Editing a Minibinder Against a Universal Stress Protein

The target is a universal stress protein from Candidatus Kryptonia.

Target sequence: MKIKRILLPTDLSTASISAFKYAKSLAEKYGASIYVLHVLENIPPVLAIHALDLTIEKVERNMEENAKAQLEKIVKENLKTKNKVQIFIRKGLVDEEIIKFADEKKVDLIVMGTHGRTGIEYTLLGSIAEKIVRKAKCPVLTVKPEKQS

Starting binder sequence: SEKLRILEAAIKESGINEEQQHIARRLYKVVVKMAKEGGNEEILRELLRELKKYHRKVRAALAAGDKQEAKNAMGNLRVALVRLIRKAAEAMQ

Predicted starting complex, target first:
């Protein structure tokens, strides 16, 4: 078994960042590249009806710029490695874009947090992570948020 | 109103640029309009919670001397406003 390409999805939350050290460790052990992916949710079309003078395109560009700045900072602070790290931003349904990306890039392993922005501590697996585990064609390593014991 | 007062304070304190301010104000107005049209008090309560949350994050970032993080918090508020618009739209279906 060879792991050359690791996908690390993140919604930019602290909970999702817990997976970064595991992706780093595995990438270093296998000499793998890391693809860091953030998915921007689509702007609801109803905004065009109510937006006054605000266009969907303007909102999308603003959100993309904000996400890119945050993602770059998170990667710099949490993924310090000599291995190749590439950052990607996609737009669409979160679970669908993650699966599509994994297929397109022929990802060998997905490493992701069990919970994200809305992380509910009493659930075992967040709704996005559950969908990825079910739909992915490659192994998925899910990482629980770090908890002091 | 309390919601608008919090939004304007967060905008002022964060130092976001004019385009970002405009987007925040317009998204806020859309959330309020849609929530009131749908009679959705839960969306209005959630809006207040999100405004308070991100205003606190702006102030915490400034207290730490991190002006960029204050602007990031306002970017995350704009994401939250879009999410509330989506929720409001779904509730009207």
């Amino acid at each position: 078994m060879k792991i050359k390409r690791i996908l690390l999805p993140t919604d930019l939350s602290t909970a999702s960042i817990s997976a970064f050290k595991y992706a780093k460790s595995l990438a270093e052990k296998y000499g793998a590249s890391i693809y860091v992916l953030h998915v921007l949710e689509n702007i609801p079309p109803v905004l065009a009806i109510h937006a006054l003078d605000l266009t969907i395109e303007k909102v999308e560009r603003n959100m993309e710029e904000n996400a890119k700045a945050q993602l770059e900072k998170i990667v710099k602070e949490n993924l310090k490695t000599k291995n190749k790290v590439q950052i990607f931003i996609r737009k669409g349904l979160v679970d669908e874009e993650i699966i599509k990306f994994a297929d397109e890039k022929k990802v060998d392993l997905i490493v992701m947090g069990t919970h994200g922005r809305t992380g509910i501590e009493y659930t075992l697996l967040g709704s996005i992570a559950e969908k990825i585990v079910r739909k992915a064609k490659c192994p998925v390593l899910t990482v629980k948020p770090e908890k002091q014991s | 109103s309390e919601k608008l007062r919090i939004l304007e304070a967060a905008i002022k304190e964060s130092g976001i640029n004019e385009e970002q301010q405009h987007i925040a104000r317009r998204l806020y107005k859309v959330v309020v309009k849609m929530a009131k049209e749908g009679g959705n008090e839960e969306i209005l309560r959630e809006l207040l919670r999100e405004l308070k949350k991100y205003h606190r994050k702006v102030r915490a970032a400034l207290a730490a001397g991190d002006k960029q993080e204050a602007k990031n918090a306002m970017g995350n508020l704009r994401v939250a406003l879009v999410r509330l618009i989506r929720k409001a739209a779904e509730a009207m279906q």

All structures and binding effects described here are inferred by computation, and none has been measured.

With the starting binder as the baseline, what does I23E do in its helix 2?

Result: The predicted effect is strongly negative. I23 rests against the target's N62, whereas the mutant cannot be placed on the target with confidence. Glutamate probably pays a high price for shedding water in a spot suited to a hydrophobic side chain, though there are no reliable new contacts to confirm this.

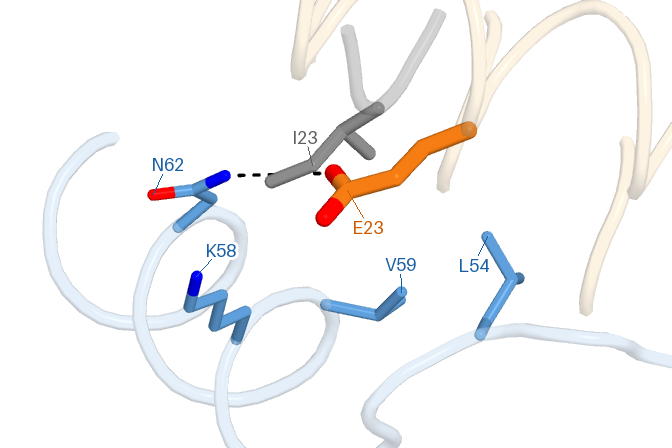
I23E near the target's L54, K58, V59 and N62, with the old side chain in gray, the new one in orange and target residues in blue. Here and below, any dashes link polar atoms that lie close in one sampled model; a bond that most other predictions lack is treated as absent in the text.

How does V30A, further along helix 2, compare with the baseline?

Result: It comes out ahead in the prediction. V30 touches the target's L47, H50 and A51, while alanine keeps only H50. Elsewhere, the binder's I85 gains contact with the target's L47. The smaller side chain may let the helices settle differently, but the contacts offer no firm explanation. V30A enters the baseline.

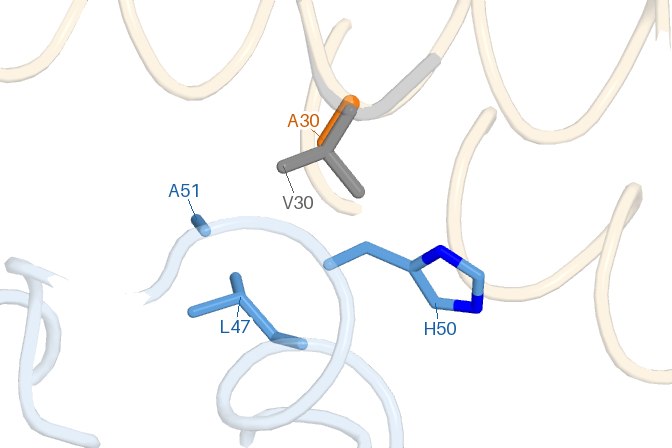
V30A beside the target's L47, H50 and A51.

What follows from V79I in the binder's helix 4?

Result: The mutant falls behind in the prediction. Valine and isoleucine both lie against the target's M63, so the added carbon finds no new partner. The fit may already be snug, although the contacts alone do not account for the loss. V79 stays.

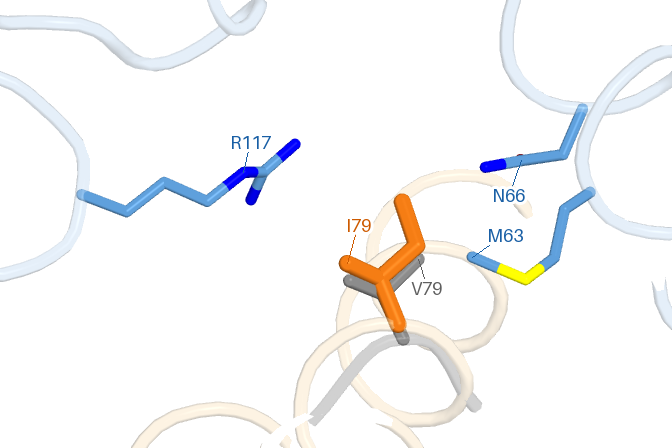
V79I with the target's M63, N66 and R117.

How does the binder respond to R26H in helix 2?

Result: The predicted effect is negative. R26 lies along the target's D53 and L54 and forms a salt bridge with D53. Histidine, shorter and mostly uncharged, touches both but loses the bridge. The binder's H22 also shifts its hydrogen bond from the side chain of D53 to its backbone, and the binder's I85 leaves the target's L47. Any of these changes could contribute, and the edit is dropped.

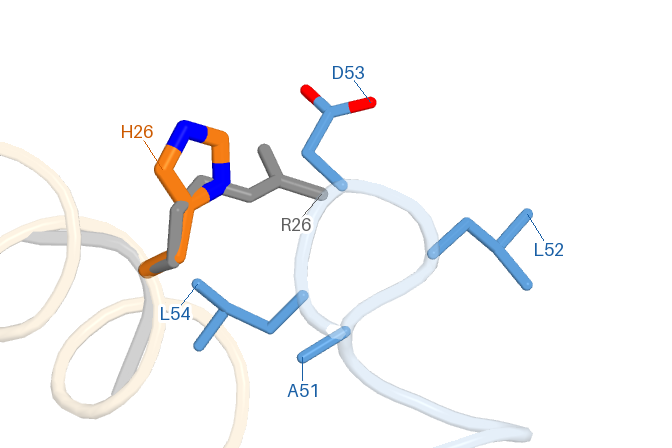
R26H next to the target's A51, L52, D53 and L54.

What is the effect of N72F in helix 4?

Result: This mutant is ahead of the baseline in the prediction. N72 meets only the target's Q70, while phenylalanine spreads across A69, Q70 and K73 on the same target helix. The binder's E69 also settles against the target's K73. Glutamine and lysine have hydrocarbon stems beneath their polar tips, and covering these with a ring plausibly explains the gain. N72F is carried forward.

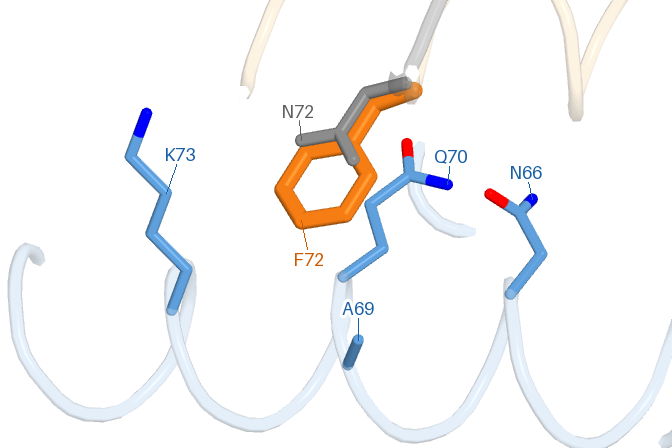
N72F alongside the target's N66, A69, Q70 and K73.

What happens when A30V restores the original residue in helix 2?

Result: The prediction is essentially unchanged. Valine adds the target's L47 to the H50 contact that alanine makes. The binder's R26, V82 and I85 pick up the target's A51, I43 and P44, respectively, while the binder's E69 lies less closely against K73. Alanine's earlier advantage thus seems to depend on the surrounding sequence. The baseline keeps A30.

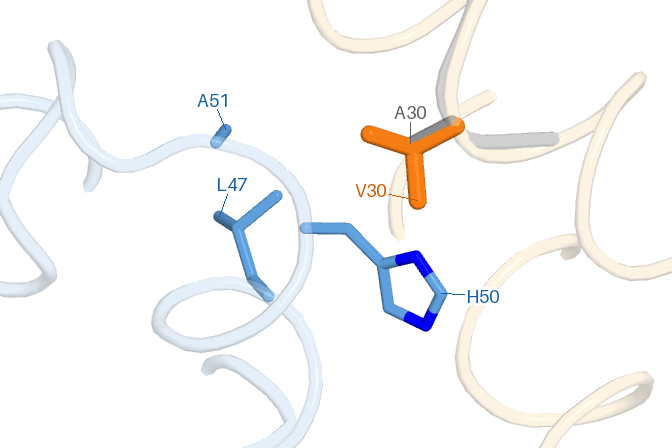
A30V with the target's L47, H50 and A51.

How does R26E + Y28F + A30V + R78I fare, with edits in helices 2 and 4?

Result: The combined predicted effect is positive. E26 keeps the contact with the target's L54 but gives up arginine's salt bridge to D53. Neither Y28 nor F28 has a lasting target contact. V30 reaches the target's L47 and A51 as well as H50. I78 loses arginine's hydrogen bond to the target's N62 and only grazes N62 and M63. The binder's V82 and I85 gain the target's I43 and P44.

Better hydrophobic contact may outweigh the lost polar bonds, but no single edit can take the credit, and A30V alone was neutral. The D53 salt bridge is evidently dispensable here, so its loss may not be the whole story of R26H. All four edits join the baseline.

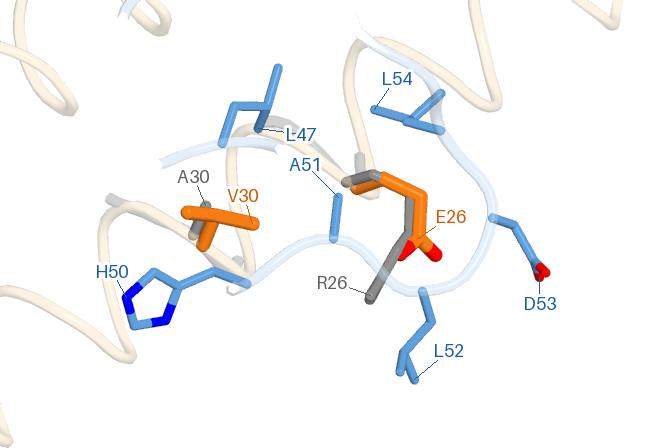
R26E + A30V beside the target's L47, H50, A51, L52, D53 and L54.

What does V82F do in helix 4?

Result: It lands far behind in the prediction. V82 touches the target's I43, and phenylalanine extends to P44, L47, V59 and M63 as well. The binder's I23 gains the target's V59, but its L27 loses the target's L54 and its V79 loses M63. The ring probably wedges into the interface and displaces well-seated neighbors, so touching more residues need not mean fitting better. V82 is retained.

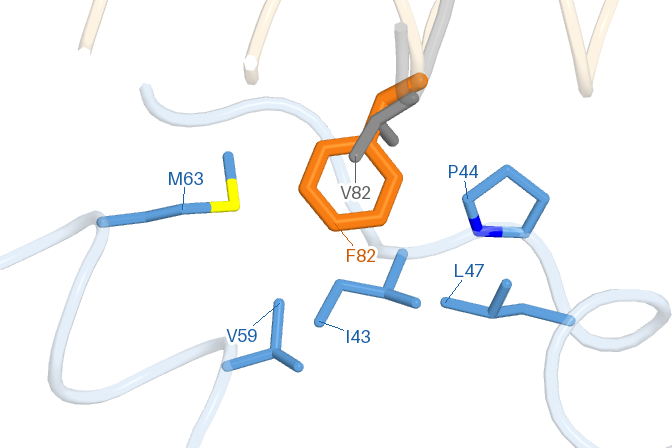
V82F among the target's I43, P44, L47, V59 and M63.

And what does V82A do at the same position?

Result: The predicted effect is neutral. Alanine gives up the target's I43 and only brushes P44 and M63. The binder's I78 now meets the target's M63, and its I23 trades the target's L54 for V59. The interface appears to absorb a small gap here more easily than extra bulk. The baseline is unchanged.

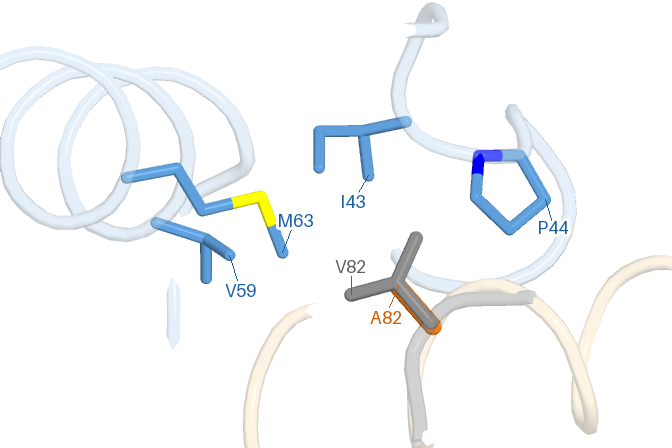
V82A with the target's I43, P44, V59 and M63.

How does D66N, in a binder loop, affect the prediction?

Result: The mutant comes out about level. D66 forms a salt bridge with the target's K73, which the neutral asparagine hardly reaches. The bridge may be worth little because it is exposed to water, or because the binder's E69 also pairs with K73. D66 stays.

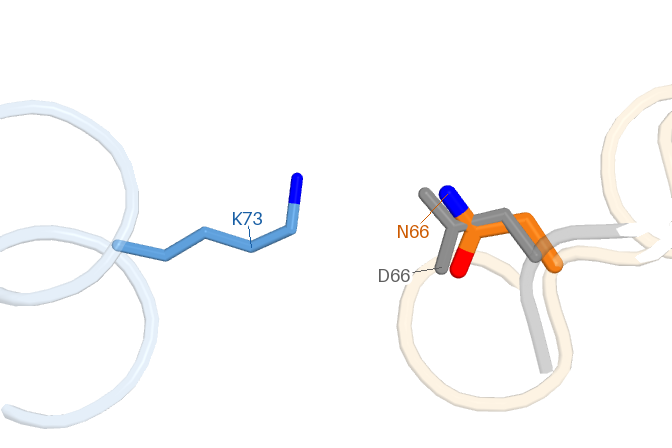
D66N near the target's K73.

What comes of L27W in helix 2?

Result: The predicted effect is negative by a wide margin. L27 nestles against the target's L47 and L54. Tryptophan keeps L47 and reaches A51 and V59, but loses L54, and the binder's V30 loses A51. New contacts from the binder's H22 to the target's D53 and L54, and from its I23 to V59, do not compensate. The large, rigid ring likely disturbs a patch that leucine already fits. The edit is discarded.

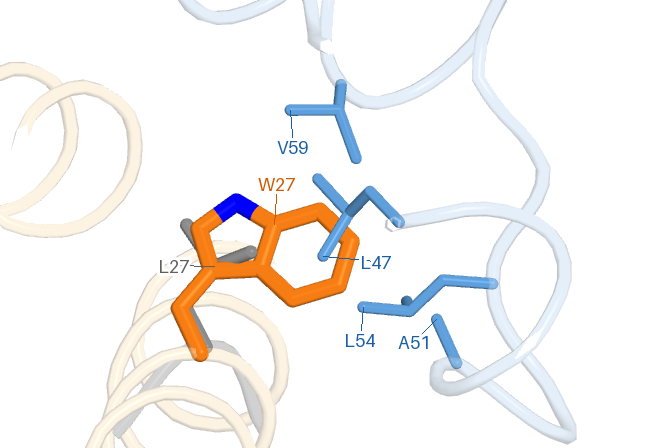
L27W among the target's L47, A51, L54 and V59.

How does K33Y in helix 2 compare?

Result: The prediction hardly moves. K33 skims the target's H50, and tyrosine makes fuller contact with it. Aromatic rings can pair well, but this contact may be too peripheral to matter. K33 remains in the baseline.

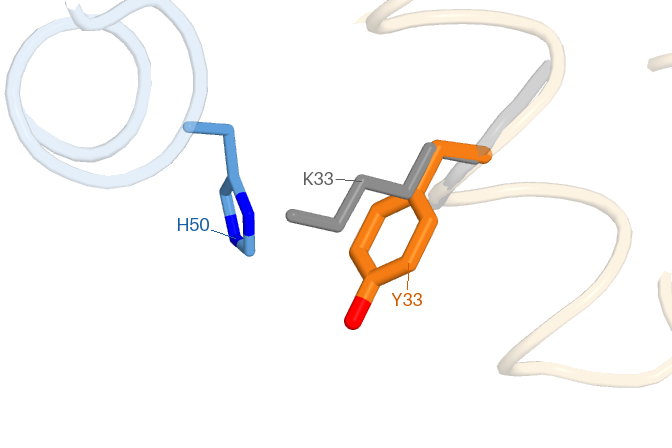
K33Y beside the target's H50.

What is the outcome of Q20M + H22V + F72I + G75K, spread over helices 2 and 4?

Result: The mutant trails far behind in the prediction. In the baseline, H22 leans on the target's D53 and F72 covers A69, Q70 and K73, while Q20 and G75 lightly touch the target's N62 and N66, respectively. The mutant has no dependable modelled position. Losing the ring at 72 or crowding the space at 75 could be responsible, but the edits cannot be separated. None is kept.

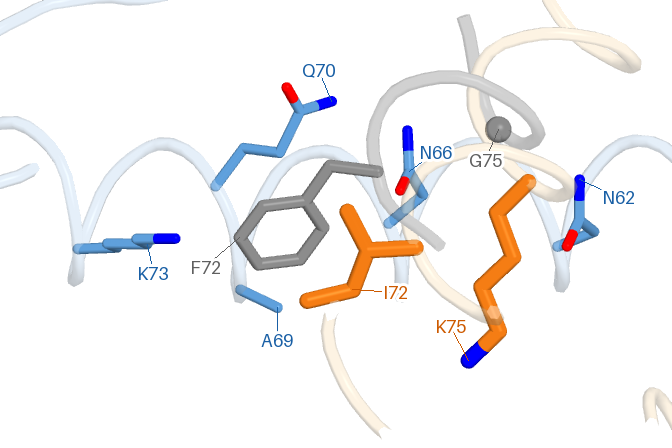
F72I + G75K with the target's N62, N66, A69, Q70 and K73.

What about K33Q + E37L + K71Q + N76Q, also in helices 2 and 4?

Result: A large negative effect is predicted. In the baseline, N76 hydrogen-bonds to the target's Q70, K33 and E37 sit at the fringe of the target's H50, and K71 just reaches N66. The mutant's placement is too uncertain to give new contacts. Lengthening residue 76 might spoil its hydrogen bond, but that edit is not tested alone. The baseline stands.

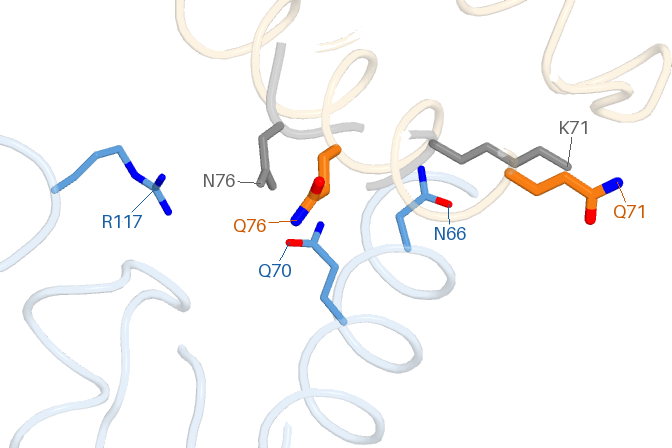
N76Q + K71Q near the target's N66, Q70 and R117.

What does reversing a charge with K33D do in helix 2?

Result: The mutant and the baseline are roughly even in the prediction. Lysine's faint contact with the target's H50 disappears with aspartate. Together with K33Y, this suggests that position 33 contributes little. The edit is not adopted.

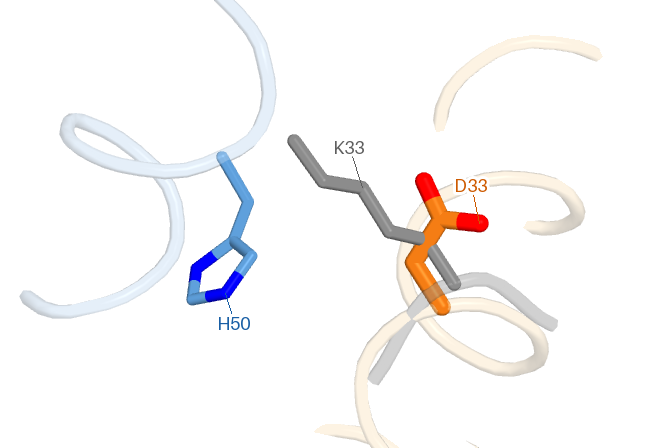
K33D near the target's H50.

How does D66Y fare in the binder's loop?

Result: No appreciable change is predicted. The salt bridge to the target's K73 is lost, and tyrosine finds no steady partner on the target. As with D66N, the bridge appears expendable. The baseline keeps D66.

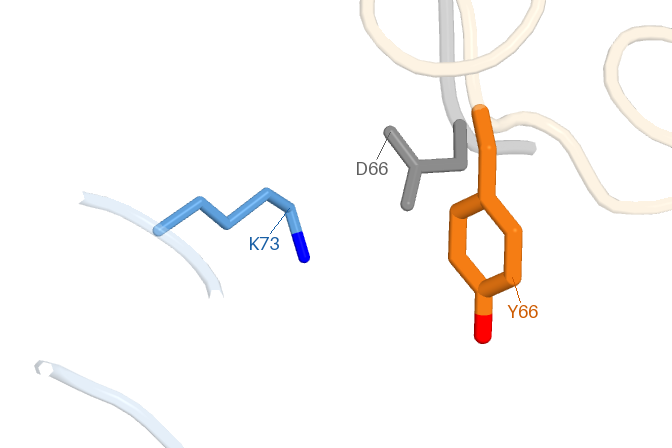
D66Y near the target's K73.

The best design overall carries R26E + Y28F + N72F + R78I, with position 30 back at its original valine. It comes out far ahead of the starting binder in the prediction, and its interface is modelled with confidence.

Final binder sequence: SEKLRILEAAIKESGINEEQQHIARELFKVVVKMAKEGGNEEILRELLRELKKYHRKVRAALAAGDKQEAKFAMGNLIVALVRLIRKAAEAMQ

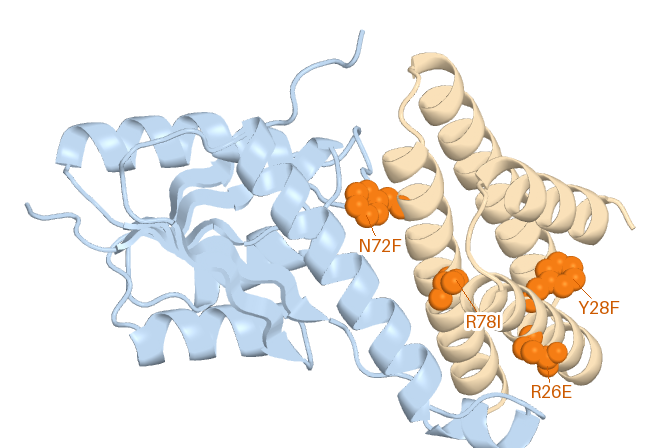
The final complex, with the target in pale blue, the binder in pale orange and side chains that differ from the start as orange spheres.

For this target, the predictions favor a close-fitting core of modest hydrophobic side chains. On the binder's helix 2, I23 and L27 cover the target's L47, L54 and N62, valine or alanine at 30 faces H50, and the untested M34 meets V46 and H50. On helix 4, V79 meets the target's M63, while V82, where alanine also serves, and I85 cover I43 and P44. An aromatic ring at binder position 72 is favored over the target's A69, Q70 and K73.

Among polar contacts, the final binder retains N76 bonded to the target's Q70, E69 paired with K73, and R86 engaging E41 and the backbone of N42, though none is tested alone. Binder positions 33 and 66 tolerate varied chemistry, and the arginines at 26 and 78 can give way to glutamate and isoleucine within the combination tried. The predictions argue most strongly against a negative charge at 23 and bulky rings at 27 or 82, and also against isoleucine at 79 and histidine at 26.